Designing an antibody Fv against coagulation factor V

The target was a plastocyanin-like domain of human coagulation factor V.

Target sequence: TQKTFDKQIVLLFAVFDESKSWSQSSSLMYTVNGYVNGTMPDITVCAHDHISWHLLGMSSGPELFSIHFNGQVLEQNHHKVSAITLVSATSTTANMTVGPEGKWIISSLTPKHLQAGMQAYIDIKNC

Starting binder: VH: QVQLVQSGAEVKKPGASVKVSCKAFGYTFDVDLIHWVRQAPGQGLEWVGWILMALGITNYAQKFQGRVTMTRDTSISTAYMELSRLRSDDTAVYYCARKDWDDNALDIWGQGTMVTVSS VL: DIQMTQSPSSVSASVGDRVTIACRASESINNNLNWYQQRPGKAPQLLIYAASSLESGVPSRFSGSGSGTDFTLTINSLQPEDFATYYCQQANLLPLTFGGGTKLEIK

The two are predicted to dock like this:
């Protein structure tokens, strides 16, 4: 059993090549859990929850995802980290003890990802 | 212990479809990334695609795009792979396998499902 | 797609021998290289991930090395249960791709 975690949450950071579709504007789409331009519904969690984040990068081309949880501290391999790096087709787990009530951004800081709105929001409530 | 158990062997005619199931035991299968890999007799391993159980999102090798559909039913901890318009060169053992989140490798494999396509 | 070239395609060896299997990627995959063992009639089993990390329960006679494009699996002091086919696999970029396999046979 996973008695140390209140929630397990999956985030997929993906780059899709639209050149194989009927779209003419851009050949690449940048998404979080299938959503573009930061439009993912807020991730609602309780203050002080223990969360296991499952982070996955996906792309058919070379990509580097530099994932930052603004305002929160992550723990990976017993070390506190501020950012998680993924390349195409790679994944990792990072742990969080959720901080106080507030709303914070999760984003990939790679410049083209940031420009494309590859981000989501964590909405922390007092439960 | 965590275990993936697949449906039984299938014999099909060219042009038919096959649907292979992969059921998890020993835990709830709701966050895993499940890959499908096939192996023709006497040949190596070939990646077919994956499904992310939590979101139902899939990615398929280009070779199978348009012929493969991967689905899941999280309520019974089961992933499915359906391959349509079968050809004789689709004869293979089809494996499901779980990707470990931290080691980025396929750490648990199903026993395999032999699909034979013959006229 | 990243091509994975594995050599040799087969090798005959005796119990106690040291065997080395090579795997080359068509472009850099950093350390995102896994090794699998497949015994006849069985599903593949993970041996090594991240080029050199042994999966839990894998004997220490197995070792992996390399980074970038050139990788090696080494089996020190072969045992009877090691006669199987070995596959490398890159996990750097979709689609995931495997080497062609190396069949290790008893001499």
């Amino acid at each position: 059993t996973q008695k140390t975690f209140d929630k397990q949450i999956v985030l997929l950071f993906a780059v899709f090549d639209e050149s194989k579709s009927w779209s003419q504007s851009s050949s690449l789409m940048y998404t979080v859990n299938g959503y573009v331009n930061g439009t993912m519904p807020d991730i609602t969690v309780c203050a002080h929850d223990h969360i296991s984040w499952h982070l996955l990068g996906m792309s058919s081309g070379p990509e580097l995802f530099s994932i930052h949880f603004n305002g929160q501290v992550l723990e990976q391999n017993h070390h506190k980290v501020s950012a998680i790096t993924l390349v195409s087709a790679t994944s990792t787990t990072a742990n969080m003890t959720v901080g106080p009530e507030g709303k914070w951004i999760i984003s990939s800081l790679t410049p083209k990802h940031l420009q494309a709105g590859m981000q989501a929001y964590i909405d922390i409530k007092n439960c | 212990q965590v275990q993936l158990v697949q449906s039984g062997a299938e014999v099909k005619k060219p042009g038919a479809s096959v649907k292979v199931s992969c059921k998890a035991f020993g835990y709830t299968f709701d966050v895993d990334l499940i890959h499908w890999v096939r192996q023709a007799p006497g040949q190596g391993l070939e990646w077919v695609g994956w499904i992310l159980m939590a979101l139902g999102i899939t990615n398929y090798a280009q070779k199978f795009q348009g012929r493969v559909t991967m689905t899941r039913d999280t309520s019974i901890s089961t992933a499915y792979m359906e391959l349509s318009r079968l050809r004789s060169d689709d004869t293979a053992v089809y494996y499901c396998a779980r990707k470990d989140w931290d080691d980025n490798a396929l750490d648990i494999w199903g026993q395999g499902t032999m699909v034979t396509v013959s006229s | 797609d990243i091509q994975m070239t594995q050599s040799p395609s087969s090798v005959s060896a005796s119990v106690g021998d040291r065997v080395t299997i090579a795997c080359r990627a068509s472009e850099s995959i950093n350390n995102n290289l896994n090794w699998y063992q497949q015994r006849p009639g069985k599903a593949p089993q993970l041996l090594i991930y991240a080029a050199s990390s042994l999966e839990s329960g894998v004997p220490s006679r197995f070792s992996g090395s390399g980074s970038g494009t050139d990788f090696t699996l080494t089996i020190n002091s072969l045992q009877p249960e090691d006669f199987a086919t070995y596959y490398c696999q890159q996990a750097n970029l979709l689609p995931l791709t495997f080497g062609g396999g190396t069949k290790l046979e008893i001499k």

All structures and effects on binding were computed predictions, presumably reasonable but never measured.

The first variant combined H:Val31Ile, H:Leu55Ala and L:Leu94Ser (H: and L: mark the binder's heavy and light chains, each numbered sequentially; target residues have no prefix). H:Val31 had rested on Gln8 and Val10, H:Leu55 on Asn33, and L:Leu94 on Met58 and Ala89. Predicted affinity fell sharply. Isoleucine kept valine's contacts, but both shortened side chains gave up their packing, and H:Trp101 lost Leu55 and Leu56. Reduced hydrophobic contact may explain the drop.

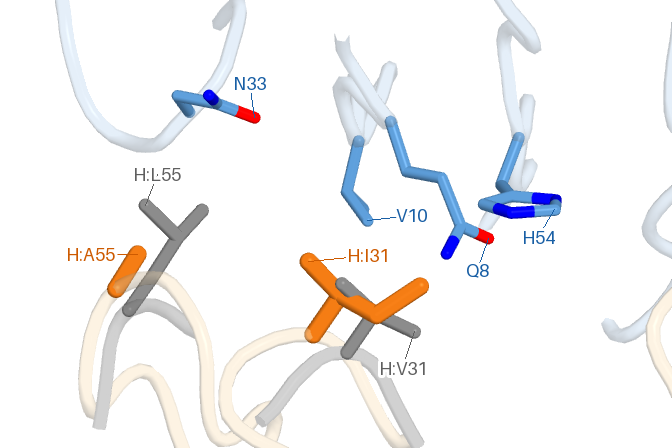
H:Val31Ile and H:Leu55Ala, old side chains gray and new ones orange, with target Gln8, Val10, Asn33 and His54 in blue. In every panel, a dashed line is a polar contact in that particular model; the text counts only contacts that most of the models share.

L:Ala91Ile, L:Asn92Tyr and L:Leu96Tyr enlarged CDR-L3 residues that had only grazed the target around Ala89. Incorporating them reduced predicted affinity. L:Tyr92 reached Pro62 and L:Tyr96 hydrogen-bonded to the Ala89 backbone, but H:Lys99 and L:Leu94 lost their hold on Ala89. The added bulk probably displaced useful contacts.

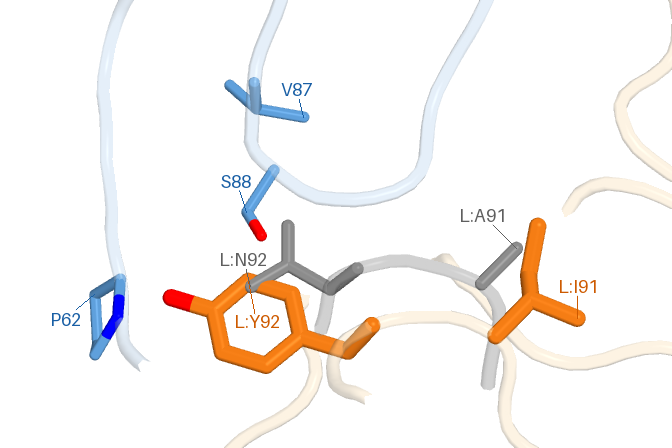
L:Asn92Tyr and L:Ala91Ile with target Pro62, Val87 and Ser88.

H:Val31Ile was next joined by H:Lys99Tyr, H:Asp102Glu and L:Asn92Ile. In CDR-H3, the lysine had hydrogen-bonded to the Ala89 backbone, and the aspartate to Thr92 and the Thr93 backbone. The modelled effect on affinity was severely detrimental. No reliable binding pose emerged, so contacts could not explain the loss.

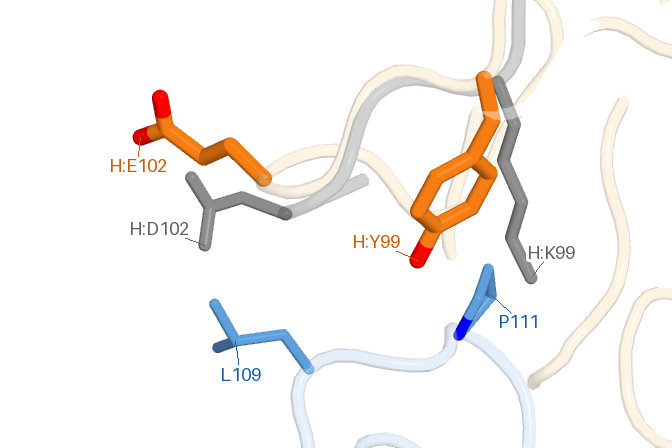
H:Lys99Tyr and H:Asp102Glu with target Leu109 and Pro111, the old binder overlaid on the new pose.

H:Trp101Thr came with L:Asn32His and L:Asn92Leu. The tryptophan had lain against Val10, His54, Leu55, Leu56 and Ser91, while both asparagines skimmed the area around Val87. This was likely a much poorer binder than the start. Its placement was uncertain, plausibly because threonine could not cover the surface that the broad indole ring had.

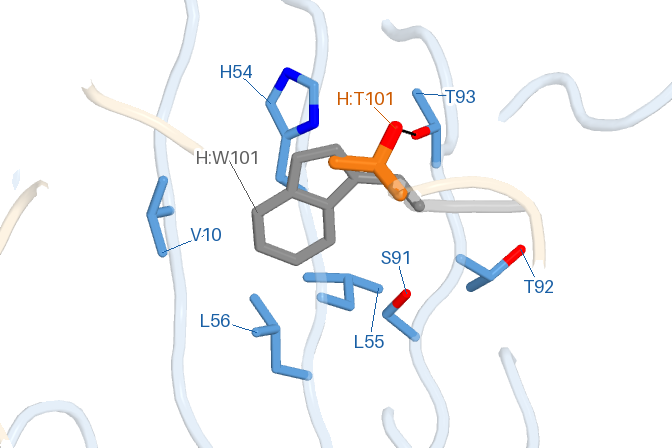
H:Trp101Thr with target Val10, His54 to Leu56 and Ser91 to Thr93.

Another variant of the start carried H:Val31Ile, L:Glu55Gln, L:Leu94Ser and L:Pro95Ser. The valine had touched Gln8 and Val10, and the leucine Met58 and Ala89; the others had no stable contacts. It was a predicted improvement and became the best design so far. H:Ile31 kept both partners, L:Ser94 made only light contact, H:Lys99 hydrogen-bonded to Ser91, and the H:Trp101 backbone bonded to Thr93. Removing proline may have let CDR-L3 settle differently, though no swap was isolated.

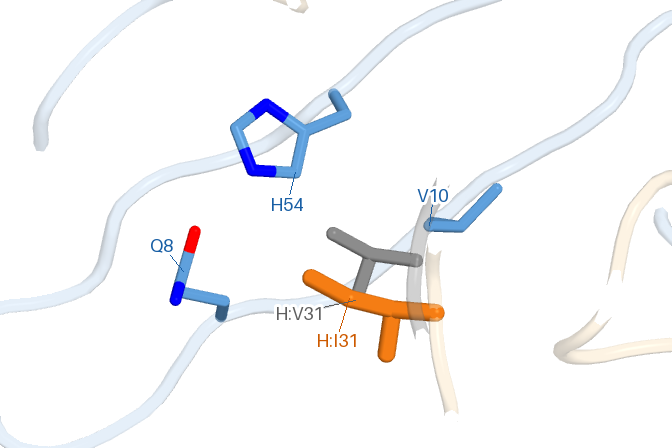
H:Val31Ile with target Gln8, Val10 and His54.

On that design, H:Asp102His replaced an aspartate that now only brushed Thr93. Predicted affinity stayed about the same, and the swap was not kept. Histidine lightly touched Asn77 and Thr93, suggesting a peripheral position where the negative charge mattered little.

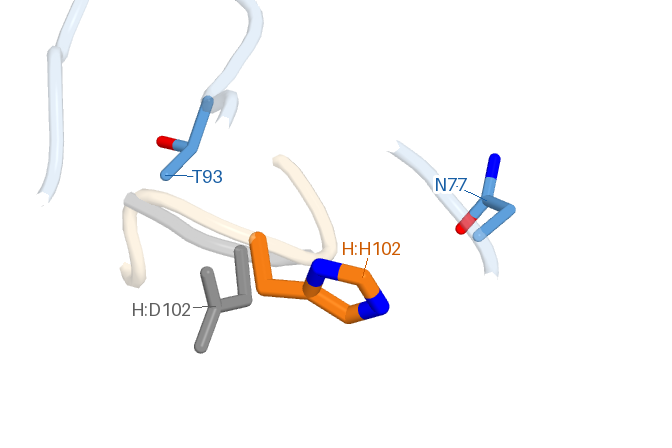
H:Asp102His with target Asn77 and Thr93.

H:Lys99Tyr alone replaced the lysine bonded to Ser91. Incorporating it boosted predicted affinity, and it was carried forward. Tyrosine kept a hydrogen bond to Ser91, while H:Asn104 gained bonds to that serine's side chain and backbone. A rigid, neutral ring may have organized this polar patch better than a flexible, charged chain.

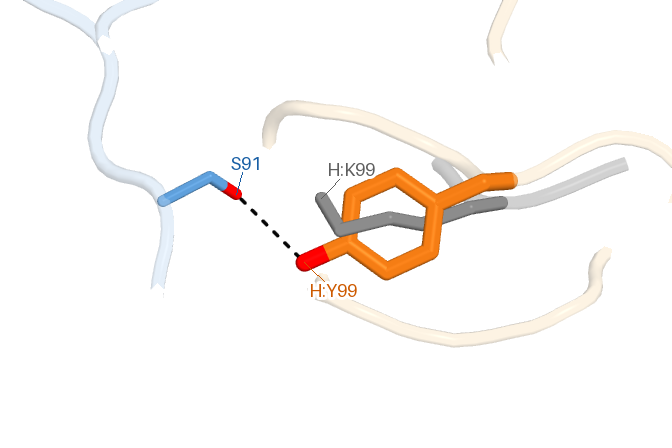
H:Lys99Tyr with target Ser91.

H:Leu55Ala, H:Asn104Lys and L:Ser94Leu followed. The leucine had covered Leu12 and Asn33, the asparagine had bonded to Ser91, and the serine had grazed Met58 and Ala89. The expected effect on affinity was detrimental. H:Lys104 held only the backbone of Ser91. L:Leu94 settled against Leu56 and Ala89 to Ser91, taking over L:Leu93's backbone bond to Ala89 and its Thr90 contact, which suggested an unfavorable shift of CDR-L3.

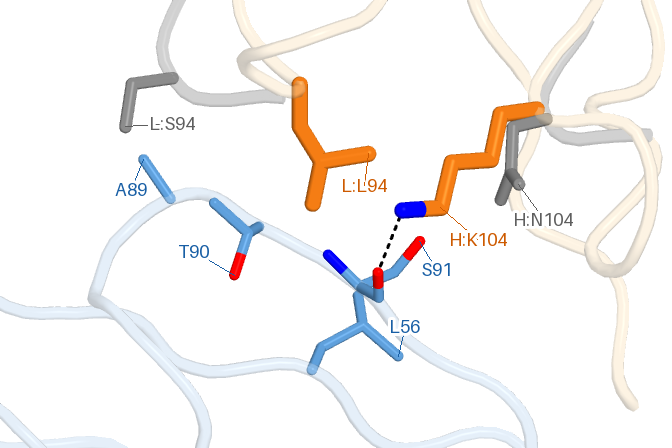
L:Ser94Leu and H:Asn104Lys with target Leu56 and Ala89 to Ser91, the old binder overlaid on the new pose.

H:Ala54Ser, H:Leu55Ala and L:Ala91Gly were tried together. H:Ala54 had lacked a stable partner, H:Leu55 had covered Leu12 and Asn33, and L:Ala91 had brushed Ala89. The variant was predicted to bind better than the best design so far, and replaced it. The new residues made only faint contacts, but H:Trp50 gained Leu12 and Leu56, and H:Leu52 regained Leu12. Trimming side chains may have let these hydrophobic neighbors sit closer, although H:Leu55Ala had also appeared in poorer combinations.

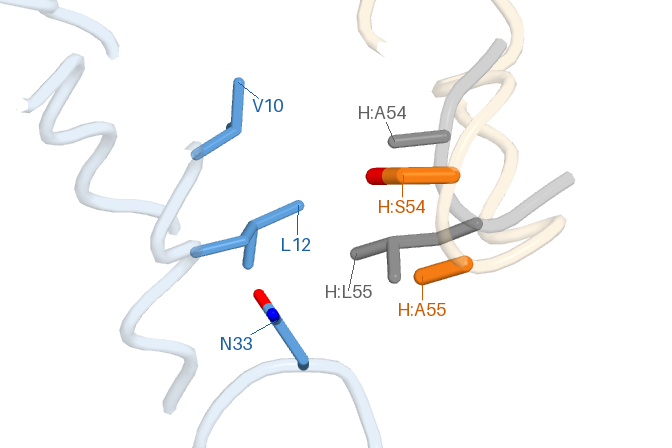
H:Leu55Ala and H:Ala54Ser with target Val10, Leu12 and Asn33.

H:Asn104Lys by itself replaced the asparagine bonded to Ser91. It was likely a wash and was not retained. Lysine bonded to the Ser91 backbone instead, apparently an even trade of polar contacts.

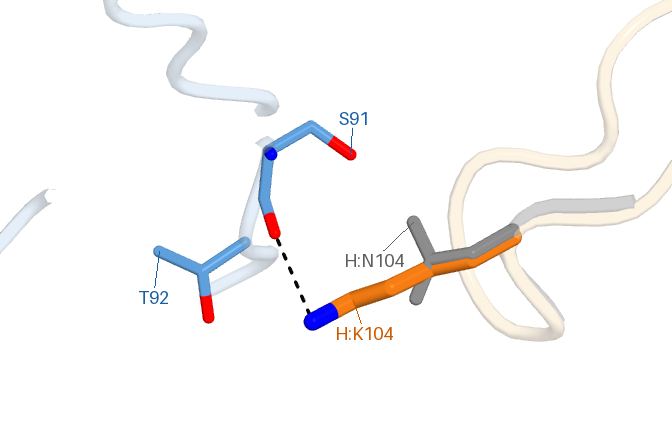
H:Asn104Lys with target Ser91 and Thr92.

H:Asn104Lys was then combined with H:Ser54Ala and L:Gly91Ser, at positions that had lightly touched Val10 and Ala89, respectively. Predicted affinity dropped steeply. Neither small replacement held the target, H:Trp50 lost Leu12, and the Ala89 backbone bond passed from L:Leu93 to L:Ser94. Since lysine alone had been tolerated, the other swaps or the combination probably unsettled the loops.

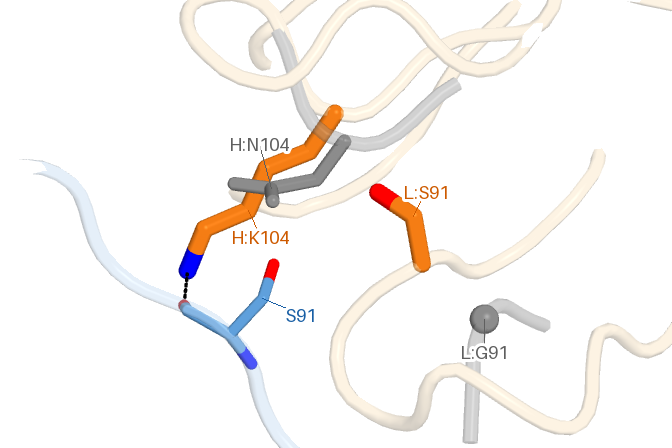
H:Asn104Lys and L:Gly91Ser with target Ser91.

H:Trp101Leu changed only the ring that spanned Val10, His54, Leu56 and Ser91. Incorporating it greatly reduced predicted affinity. Leucine retained His54, Leu56 and the backbone bond to Thr93, but missed Val10 and Ser91. H:Trp50 also lost Leu12 and Leu56, and H:Tyr99 its Ser91 bond. Hydrophobic character apparently was not enough without the indole's breadth.

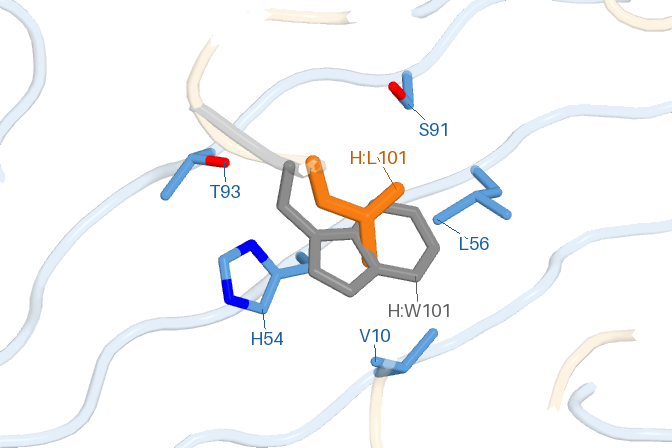
H:Trp101Leu with target Val10, His54, Leu56, Ser91 and Thr93.

The next variant held H:Ile57Leu, L:Gln55His, L:Gly91Ser and L:Ser94Leu. The isoleucine had leaned on Leu12 and Asn33, the glutamine had no lasting contact, and both CDR-L3 residues had grazed Ala89. The computed effect on affinity was strongly detrimental. The pose was too uncertain to show why, though both CDR-L3 swaps had occurred in earlier setbacks.

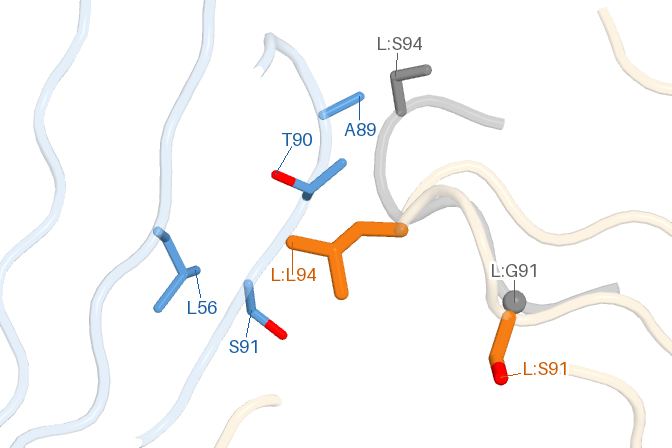
L:Ser94Leu and L:Gly91Ser with target Leu56 and Ala89 to Ser91, the old binder overlaid on the new pose.

H:Ile57Met was grouped with H:Asp100Asn, H:Asp102Ser and L:Asn92Leu. Of the old residues, only the isoleucine had made firm contact, with Leu12 and Asn33. This was likely a far poorer binder than the best design so far. It could not be placed reliably, leaving the cause open.

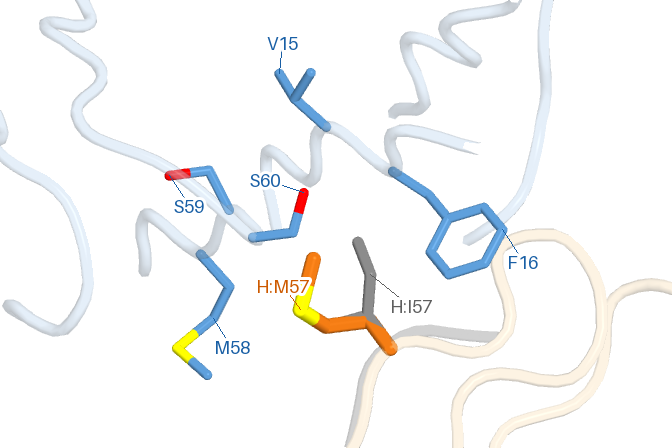
H:Ile57Met with target Val15, Phe16 and Met58 to Ser60, the old binder overlaid on the new pose.

H:Ser54His and H:Gly56Asp were then tried with H:Asp102Ser and L:Asn92Leu. The glycine had no stable partner, while the serine, aspartate and asparagine had brushed Val10, Thr93 and Ala89, respectively. The set was likely a major setback. No dependable pose was found to explain why such lightly engaged positions mattered.

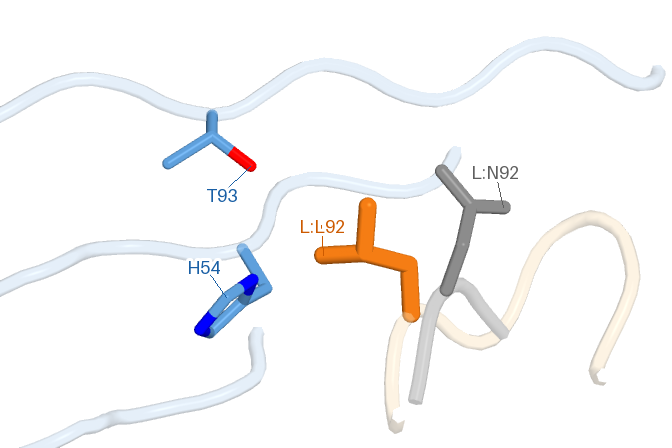
L:Asn92Leu with target His54 and Thr93, the old binder overlaid on the new pose.

L:Leu93Gln replaced a leucine that had nestled against Leu56, Ala89 and Thr90 and paired its backbone with Ala89. Predicted affinity went down sharply. The pose became uncertain, plausibly because a polar amide was ill suited to this largely nonpolar patch.

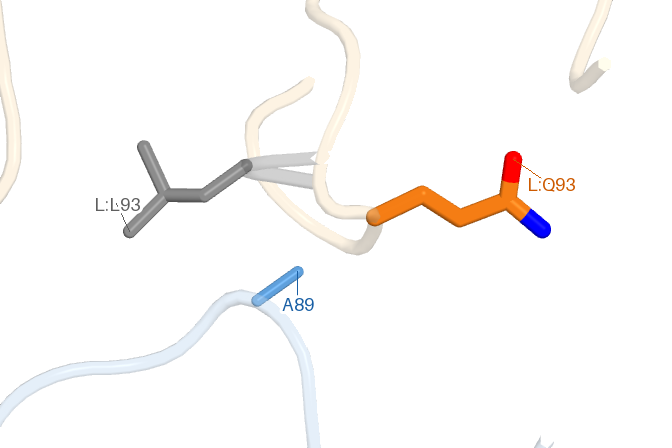
L:Leu93Gln with target Ala89, the old binder overlaid on the new pose.

The best design overall carried H:Val31Ile, H:Ala54Ser, H:Leu55Ala, H:Lys99Tyr, L:Glu55Gln, L:Ala91Gly, L:Leu94Ser and L:Pro95Ser. It had a confidently modelled interface and was predicted to bind far better than the start.

Final binder: VH: QVQLVQSGAEVKKPGASVKVSCKAFGYTFDIDLIHWVRQAPGQGLEWVGWILMSAGITNYAQKFQGRVTMTRDTSISTAYMELSRLRSDDTAVYYCARYDWDDNALDIWGQGTMVTVSS VL: DIQMTQSPSSVSASVGDRVTIACRASESINNNLNWYQQRPGKAPQLLIYAASSLQSGVPSRFSGSGSGTDFTLTINSLQPEDFATYYCQQGNLSSLTFGGGTKLEIK

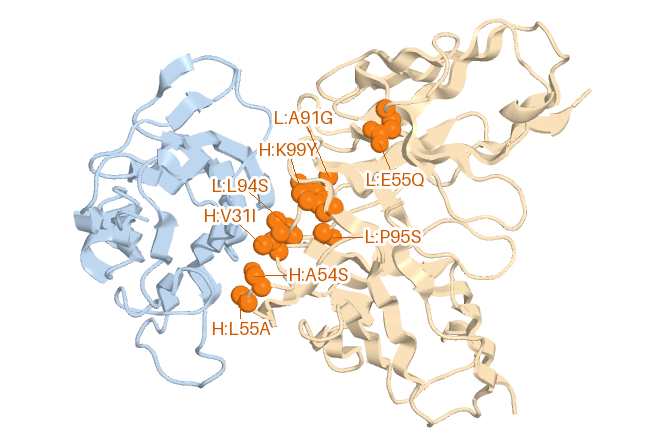
The final complex, target pale blue and binder pale orange, with side chains changed from the start as orange spheres.

The predictions favored hydrophobic cover across the target's strands, edged by hydrogen bonds. The clearest needs were a broad aromatic at H:Trp101, over Val10, His54, Leu56 and Ser91, and a nonpolar side chain at L:Leu93, with its backbone bonded to Ala89. H:Trp50, H:Leu52 and H:Ile57 supplied hydrophobic packing around Leu12, and H:Ile31 met Gln8. Beside Ser91, tyrosine was preferred to lysine at H:99, while asparagine or lysine served at H:104.

Small residues at H:55, L:91 and L:94 suited the final design, though they were only tested in combinations. The predictions argued against shrinking H:Trp101 or making L:Leu93 polar and, less directly, against adding bulk at L:91, L:92 or L:94, where new contacts could come at the expense of existing ones.